The starting design is a helical minibinder that lays its second and third helices across the strands and loops of its target, the repressor LexA from an unclassified member of the Elusimicrobiota.

Target sequence: MSKDELTPRQQKILELVRNFATDHGYPPTVRELCRLAGVSSPDTVQYHLDNLRSKGLLEEAKGRSRAAQIAADERVALIPVLGLVPAGPMAGAYAEPMGHVPAVIERGDASGLFALKVKGDSMESTLWNGDTVVVRWQETASTNDVVVVRYDDGEATVKRLKVKPAGLVLVPDNPKYDPFDIGEGRIAGKVISLIRKL

Starting design: DELLKEEARRTYKEFRKVFAEFIREPKLSKEELEEARAFYRIMSERAERAMKGGDPRDIPPMKEMLEWAIAILRRRIRKARAQ

Computed backbone of the complex, before any changes:
């Protein structure tokens, strides 16, 4: 890499490209960079990108030229992994995962999505130990939804929700375990997908 | 709700403080530090978007995710110091 100095504008643009790619899993379009950098002219941004490429600091973007696909706005987003969620008793020491996973989103943004790694077997065969669940934050859910419930002490669990006249019941999908009342818990979100490594 | 927004700002400040404490742990590998900084970037960008956006519906999920992140970081700090 050359020891050439970057202008302040070029350094900002390089930083924005790297940050966007880290957050989203793909490079930004020129138009997205214009918005991020506060520059109205795509030609100005392209000039700086060409200079950065000539210095070996950028490769040509792989993936889509970001002509809008107006009719189908699916995106890959990086979803933060916010630790473990118990599905049954937890014994022993467990590493707390921290990081992110990619997820395809269809509409809206990913700001209400997070991921958790399942520990335990009480949701078998719906969720297995080691699955990563993508959770949409929401405070309510419907009967038969798989939900994440949090308690005031910071503990959480993942169970199937049954809405009954007397209240909310949490049901393990594994028949070895018994249902129980939600008690002092609150719904923190709905599981909308899972990622399972084989 | 302005009360929720103020609570979210306090939670974000706490997240930044706890993260700063976490990255000072002397036993973090270079790879662990890079992973932590990437995690911080995602969380902070979400928080800043929610606080600067005009949609109050973005505040509760952002606050919740920050609380989970704080809990992870605190557990990691406690585990490191128990050695």
């Amino acid at each position: 890499m050359s020891k050439d100095e970057l202008t302040p504008r070029q350094q900002k643009i390089l930083e924005l490209v790297r940050n966007f790619a880290t957050d989203h899993g793909y490079p930004p379009t020129v138009r997205e960079l214009c918005r991020l950098a506060g520059v109205s002219s795509p030609d100005t941004v392209q000039y700086h990108l060409d200079n950065l490429r000539s210095k070996g600091l950028l490769e040509e973007a792989k993936g889509r030229s970001r002509a809008a696909q107006i009719a189908a706005d699916e995106r890959v987003a990086l979803i933060p992994v916010l630790g473990l969620v118990p599905a049954g008793p937890m014994a022993g020491a467990y590493a707390e995962p921290m990081g992110h996973v990619p997820a395809v989103i269809e509409r809206g943004d990913a700001s209400g999505l997070f991921a958790l790694k399942v520990k335990g077997d009480s949701m078998e065969s719906t969720l297995w130990n080691g699955d990563t669940v993508v959770v949409r934050w929401q405070e309510t859910a419907s009967t038969n939804d798989v939900v994440v419930v949090r308690y005031d002490d910071g503990e959480a669990t993942v169970k199937r929700l049954k809405v009954k006249p007397a209240g909310l019941v949490l049901v393990p999908d594994n028949p070895k375990y018994d249902p129980f009342d939600i008690g002092e818990g609150r719904i923190a979100g709905k599981v909308i997908s899972l990622i399972r490594k084989l | 709700d302005e009360l929720l927004k103020e609570e979210a700002r306090r939670t974000y400040k706490e997240f930044r403080k706890v993260f700063a404490e976490f990255i000072r742990e002397p036993k973090l590998s270079k790879e662990e530090l890079e992973e932590a900084r990437a995690f911080y970037r995602i969380m902070s960008e979400r928080a800043e978007r929610a606080m600067k956006g005009g949609d109050p519906r973005d505040i509760p999920p952002m606050k919740e995710m920050l609380e989970w992140a704080i809990a992870i970081l605190r557990r990691r700090i406690r585990k490191a110091r128990a050695q």

From helix 2, F39, I42 and M43 cover the surface around target P80, while R46 hydrogen-bonds to the target backbone. From helix 3, W68 lies among target L82, L116, R150 and A156, and E64 and R75 form salt bridges. F22 of helix 1 joins F39 and L73 around target M98. All structures and effects on binding described here are computed, from a structure prediction model's assessment of the interface, rather than measured.

## Step 1: W68F

W68F leaves predicted affinity essentially unchanged, and the starting design remains the running best. The smaller ring keeps target L82, R150 and A156 and exchanges L116 for F114, suggesting that this largely hydrophobic pocket accepts either aromatic side chain.

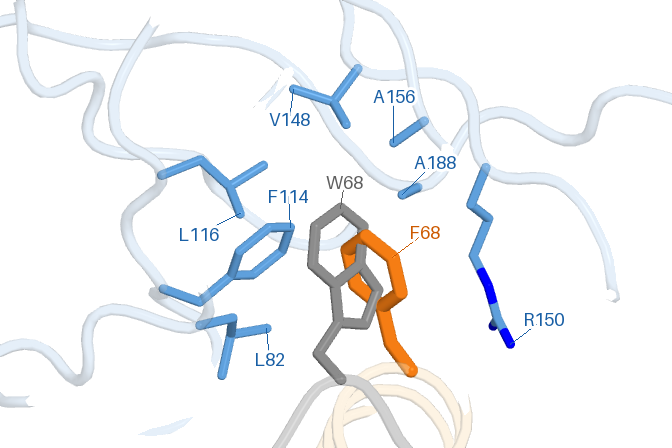
W68F beside target L82, F114, L116 and R150, with the old side chain gray, the new one orange and target residues blue. Dashes in these pictures mark polar contacts in a single prediction; the text follows the consensus of the predictions, so the two can differ.

## Step 2: F39W, I42V, E64D, L73E

With F39W, I42V, E64D and L73E, predicted affinity falls steeply, and the binder cannot be placed reliably. The substitutions alter both helix 2 contacts with target P80, shorten a salt-bridging side chain and put a charge where leucine met target M98. Their individual effects cannot be separated.

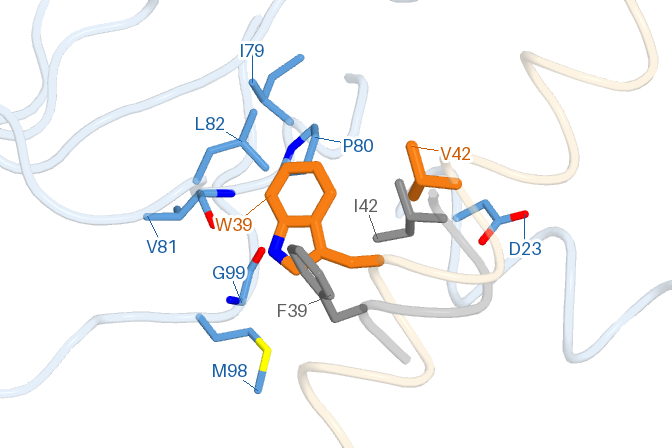
F39W and I42V, overlaid on the earlier pose, near target P80, L82 and M98.

## Step 3: F39M

F39M is predicted to bind more tightly and becomes the running best. Methionine gives up target P80 but retains L82, M98 and G99. Binder A36 and I72 now reach target M98, and binder E35 forms a backbone-to-backbone hydrogen bond with target G99. A flexible side chain may let helix 2 settle closer than the rigid ring allows.

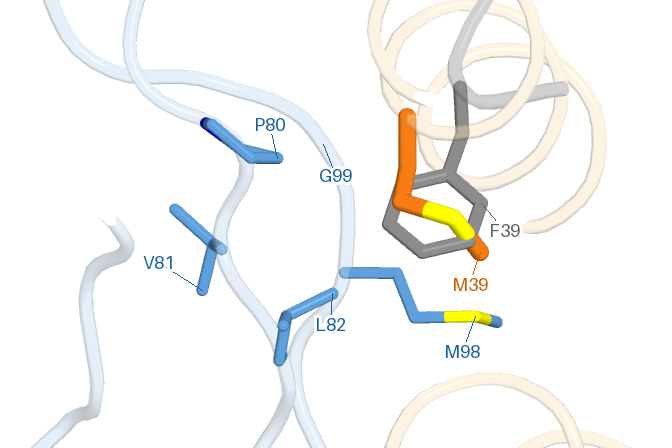
F39M among target P80, L82, M98 and G99.

## Step 4: E35N, A38S, R46Y, L73Q

The variant carrying E35N, A38S, R46Y and L73Q underperforms badly in silico, with no dependable pose. Small or nonpolar contacts around target M98 and G99 become polar, and the arginine that bonded to the backbone of target A110, S111 and L113 is gone. Any of these changes could contribute.

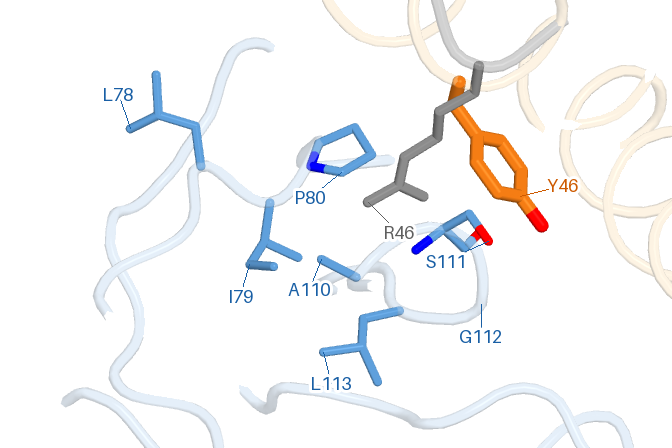
R46Y, overlaid on the earlier pose, near target P80, A110, S111 and L113.

## Step 5: W68F, R76N

Together, W68F and R76N have no appreciable predicted effect and are not kept. F68 adds target F114, V148 and A188 but loses L82, while N76 preserves the hydrogen bond to the backbone of target E96. That bond apparently does not require arginine.

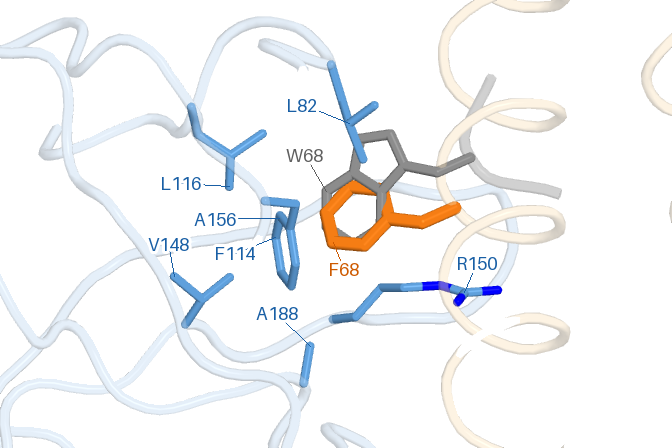
W68F within the pocket of target F114, L116, V148 and A156.

## Step 6: E64G, R76Q

Predicted affinity rises with E64G and R76Q, and both enter the running best. Glycine forfeits the salt bridges to target R150 and R186 and only grazes W137. Q76 keeps the backbone bond to target E96 and also rests against that residue, while binder E35 gains a bond to the backbone of target M98. The salt bridges seem dispensable, although neither substitution can be credited alone.

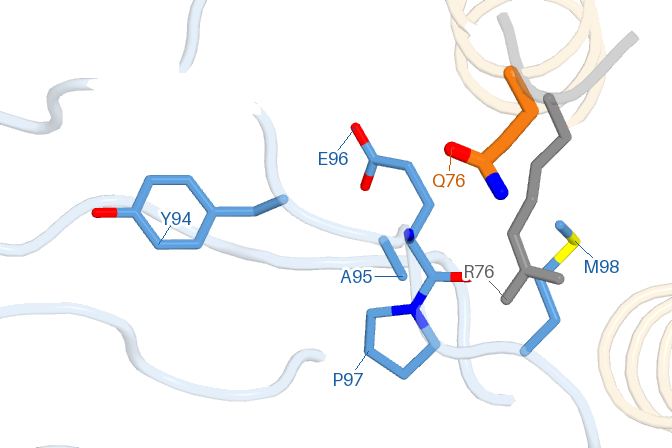
R76Q beside target A95, E96 and M98.

## Step 7: A36V, G64L, I72Q, L73Q

A36V, G64L, I72Q and L73Q have a strongly negative predicted effect, leaving the pose uncertain. Polar amides replace the aliphatic groups that covered target L82 and M98, a plausible cost on a hydrophobic surface. Added bulk at binder positions 36 and 64 may also matter.

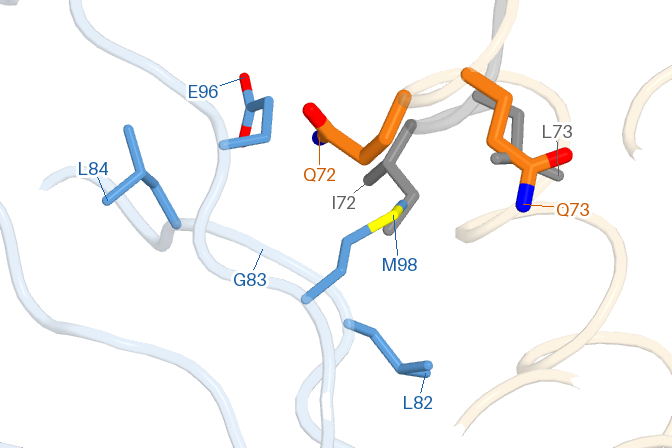
I72Q and L73Q near target L82, E96 and M98.

## Step 8: M39L, G64V, E67Y, A69M

Predicted affinity decreases sharply with M39L, G64V, E67Y and A69M, and no credible complex emerges. A branched residue replaces the methionine on target L82 and M98, and larger groups occupy positions that only brushed target W137, R150 or L82. Crowding is a possible explanation.

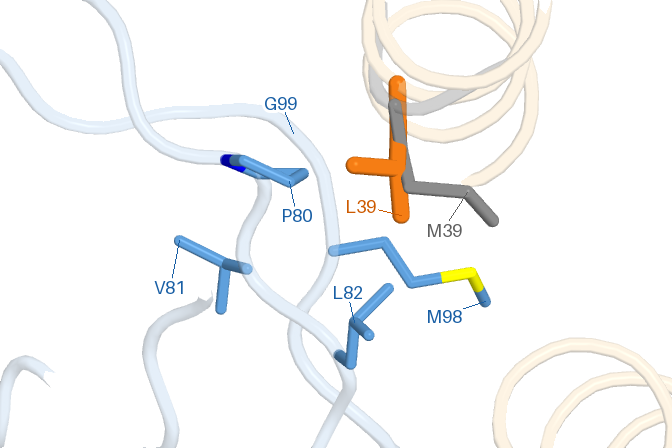
M39L, overlaid on the earlier pose, near target L82, M98 and G99.

## Step 9: E35L, R49K

The E35L and R49K variant is predicted to bind more weakly. L35 still touches target G99, but the hydrogen bonds to the backbone of target M98 and G99 disappear. K49 gains a salt bridge with target D109, which seemingly does not compensate.

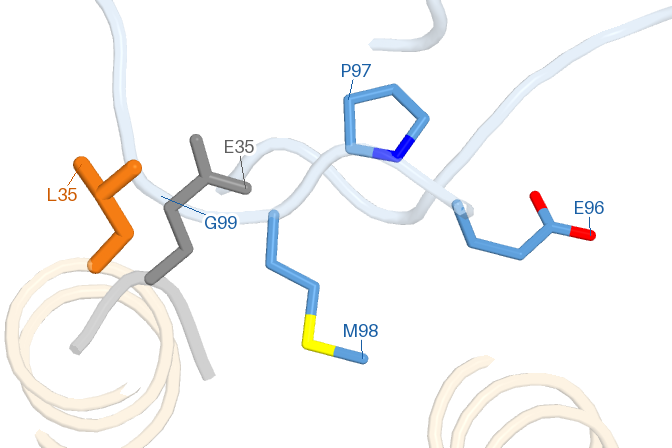
E35L beside target P97, M98 and G99.

## Step 10: E35R, Q76K

With E35R and Q76K, predicted affinity falls. R35 keeps the backbone pairing with target G99 but leaves M98, as does binder F22. K76 retains the bond to target E96 and reaches M98 itself. A rearrangement around this methionine may be responsible, but the contacts do not single out either substitution.

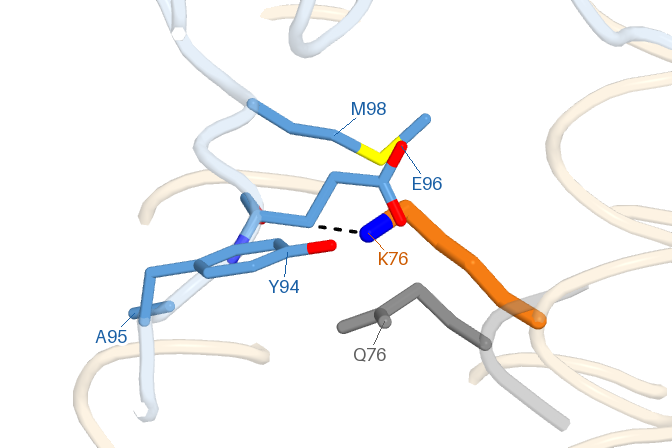
Q76K near target E96 and M98.

## Step 11: F22M, I42M

The predicted effect of F22M and I42M is strongly negative. M22 makes no lasting contact where phenylalanine met target M98, and M42 keeps target P80 and H100 but loses L78. The binder shifts, breaking the bonds from its E35 to the target backbone.

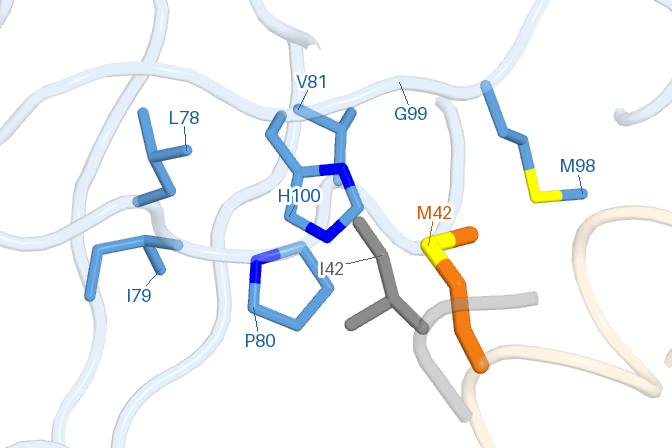
I42M among target L78, P80 and H100.

## Step 12: K79I

K79I performs about as well as the running best in silico and is not retained. The lysine's salt bridge with target E96 and bond to the backbone of Y94 give way to a nonpolar contact with target A93. These polar interactions appear to be replaceable.

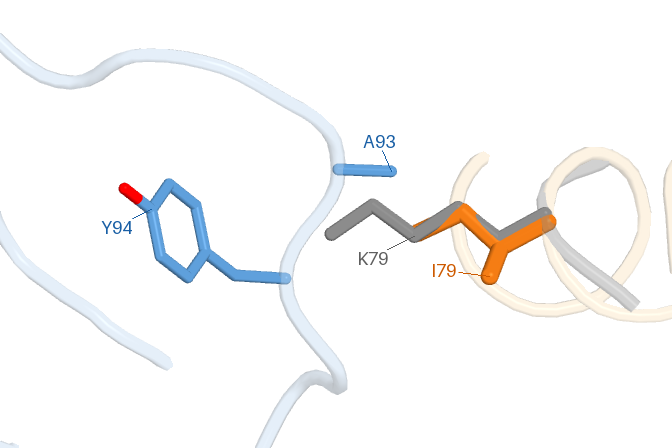
K79I near target A93 and Y94, with the old binder overlaid on the new pose.

## Step 13: A36S, M39I, R46A, A71Q

Combining A36S, M39I, R46A and A71Q yields a design predicted to bind far more weakly, without a trustworthy pose. A hydroxyl and a β-branched side chain replace residues that lay against target M98, and alanine cannot supply the arginine's bonds to the target backbone. The cause remains unresolved.

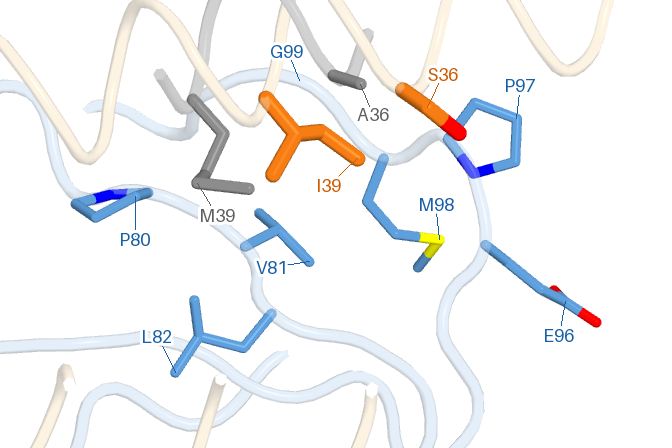
M39I and A36S near target L82, M98 and G99.

## Step 14: F22Y

Predicted affinity holds level with F22Y, so the running best stands. Tyrosine meets target M98 as phenylalanine does, suggesting that the ring supplies the contact and the hydroxyl is merely tolerated.

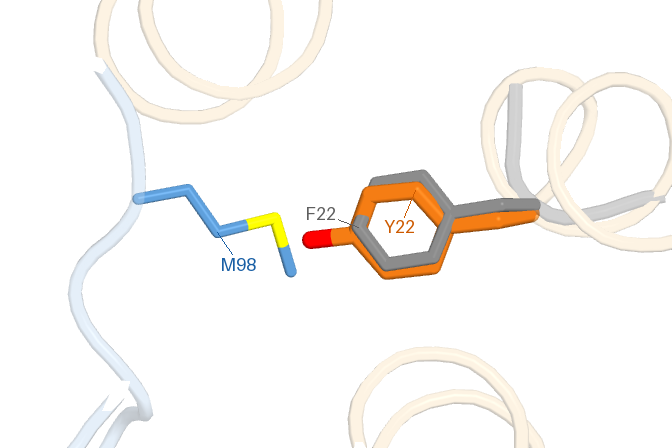
F22Y beside target M98.

## Step 15: F22H, E35R, A38T, I72L

F22H, E35R, A38T and I72L together are neutral in silico and are not carried forward. H22 only skims target M98, but L72 keeps target L82 and M98 and extends to G83 and E96. T38 adds target H100, and R35 preserves the pairing with G99. Gains and losses may cancel, and arginine at position 35 does not invariably lower predicted affinity.

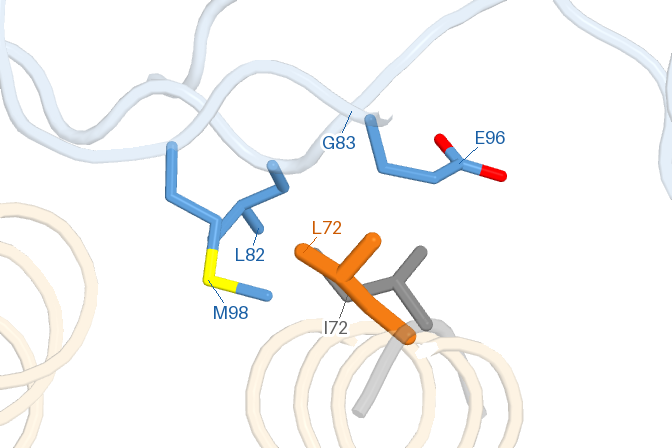
I72L among target L82, G83, E96 and M98.

## Step 16: F22A

F22A alone causes a large decrease in predicted affinity. Alanine does not reach target M98, the pose moves, and binder E35 loses its bonds to the backbone of target M98 and G99, much as in step 11. Since tyrosine and histidine are tolerated, a ring here probably helps hold the binder in register.

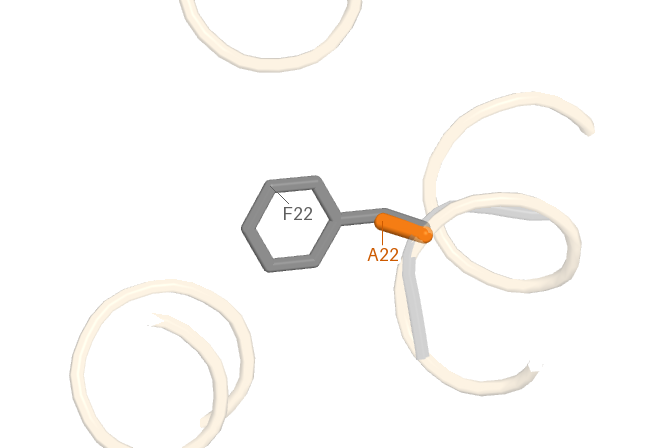
F22A, with the old binder overlaid on the new pose and no target residue close enough to be drawn.

## Step 17: R46N

R46N makes little difference to predicted affinity and is set aside. Asparagine scarcely reaches target P80 and loses the bonds to the backbone of target A110, S111 and L113. That network thus seems inessential, which cautions against blaming its loss for steps 4 and 13.

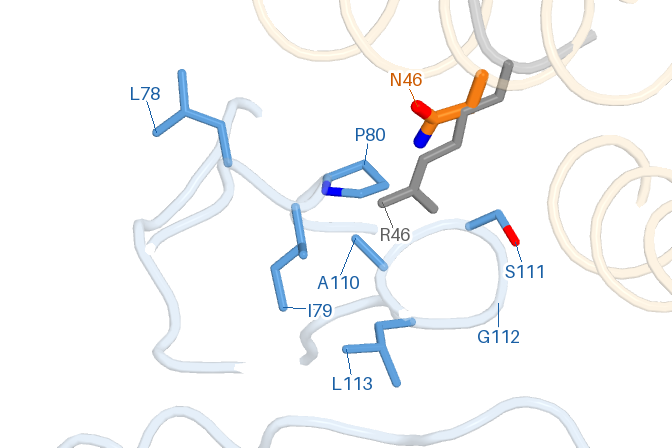
R46N near target P80, A110, S111 and L113.

## Step 18: P26L, E35S, W68F, K79I

The variant with P26L, E35S, W68F and K79I outperforms the running best in silico and replaces it. S35 keeps the backbone pairing with target G99. F68 leaves target L82 and A188 but gains F114 and W137, while binder M43 regains target L82. Neither the loop residue L26 nor binder I79 makes a steady contact. W68F and K79I were each neutral alone, so the gain may come from the other substitutions or from the combination.

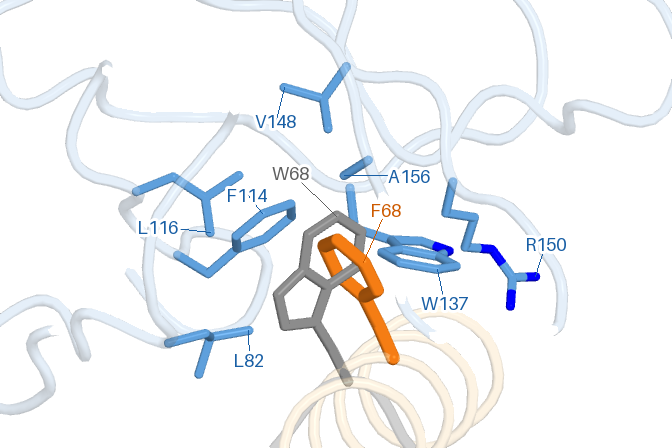
W68F among target F114, L116, W137, V148 and R150.

## The resulting interface

The design from step 18 is the best overall. It carries P26L, E35S, F39M, E64G, W68F, R76Q and K79I, has a confidently modelled interface, and is predicted to bind far more tightly than the starting design.

Final design: DELLKEEARRTYKEFRKVFAEFIRELKLSKEELESARAMYRIMSERAERAMKGGDPRDIPPMKGMLEFAIAILRRQIRIARAQ

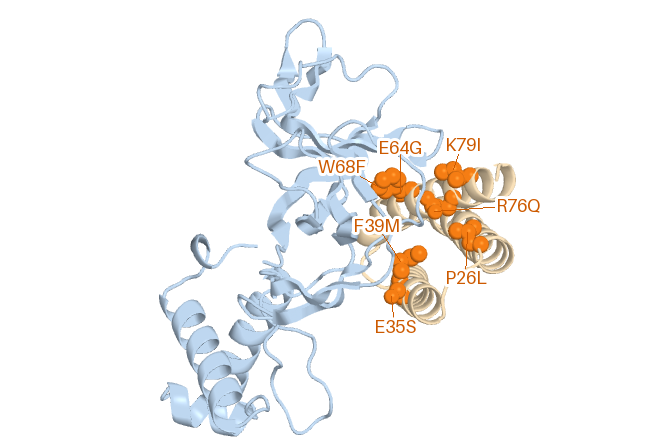
The final complex, with the target pale blue, the binder pale orange and the side chains that differ from the start as orange spheres.

The predictions favor hydrophobic coverage of target P80, L82 and M98. The clearest preferences are a ring at binder position 22 and methionine over phenylalanine at 39. Alanine at 36 and nonpolar side chains at 42, 43, 72 and 73 complete this surface, while phenylalanine or tryptophan at 68 fills the pocket around target L116 and A156. At position 35, serine suffices to maintain the backbone pairing with target G99, and glutamine at 76 suits target E96. The polar contacts of the original E64, R46 and K79 appear expendable.

Above all, the predictions argue against removing the ring at 22. They also disfavor polar residues at 72 and 73, branched or bulkier residues at 39 and large hydrophobic groups at 64, although these appear only in combinations and the evidence against each is less certain.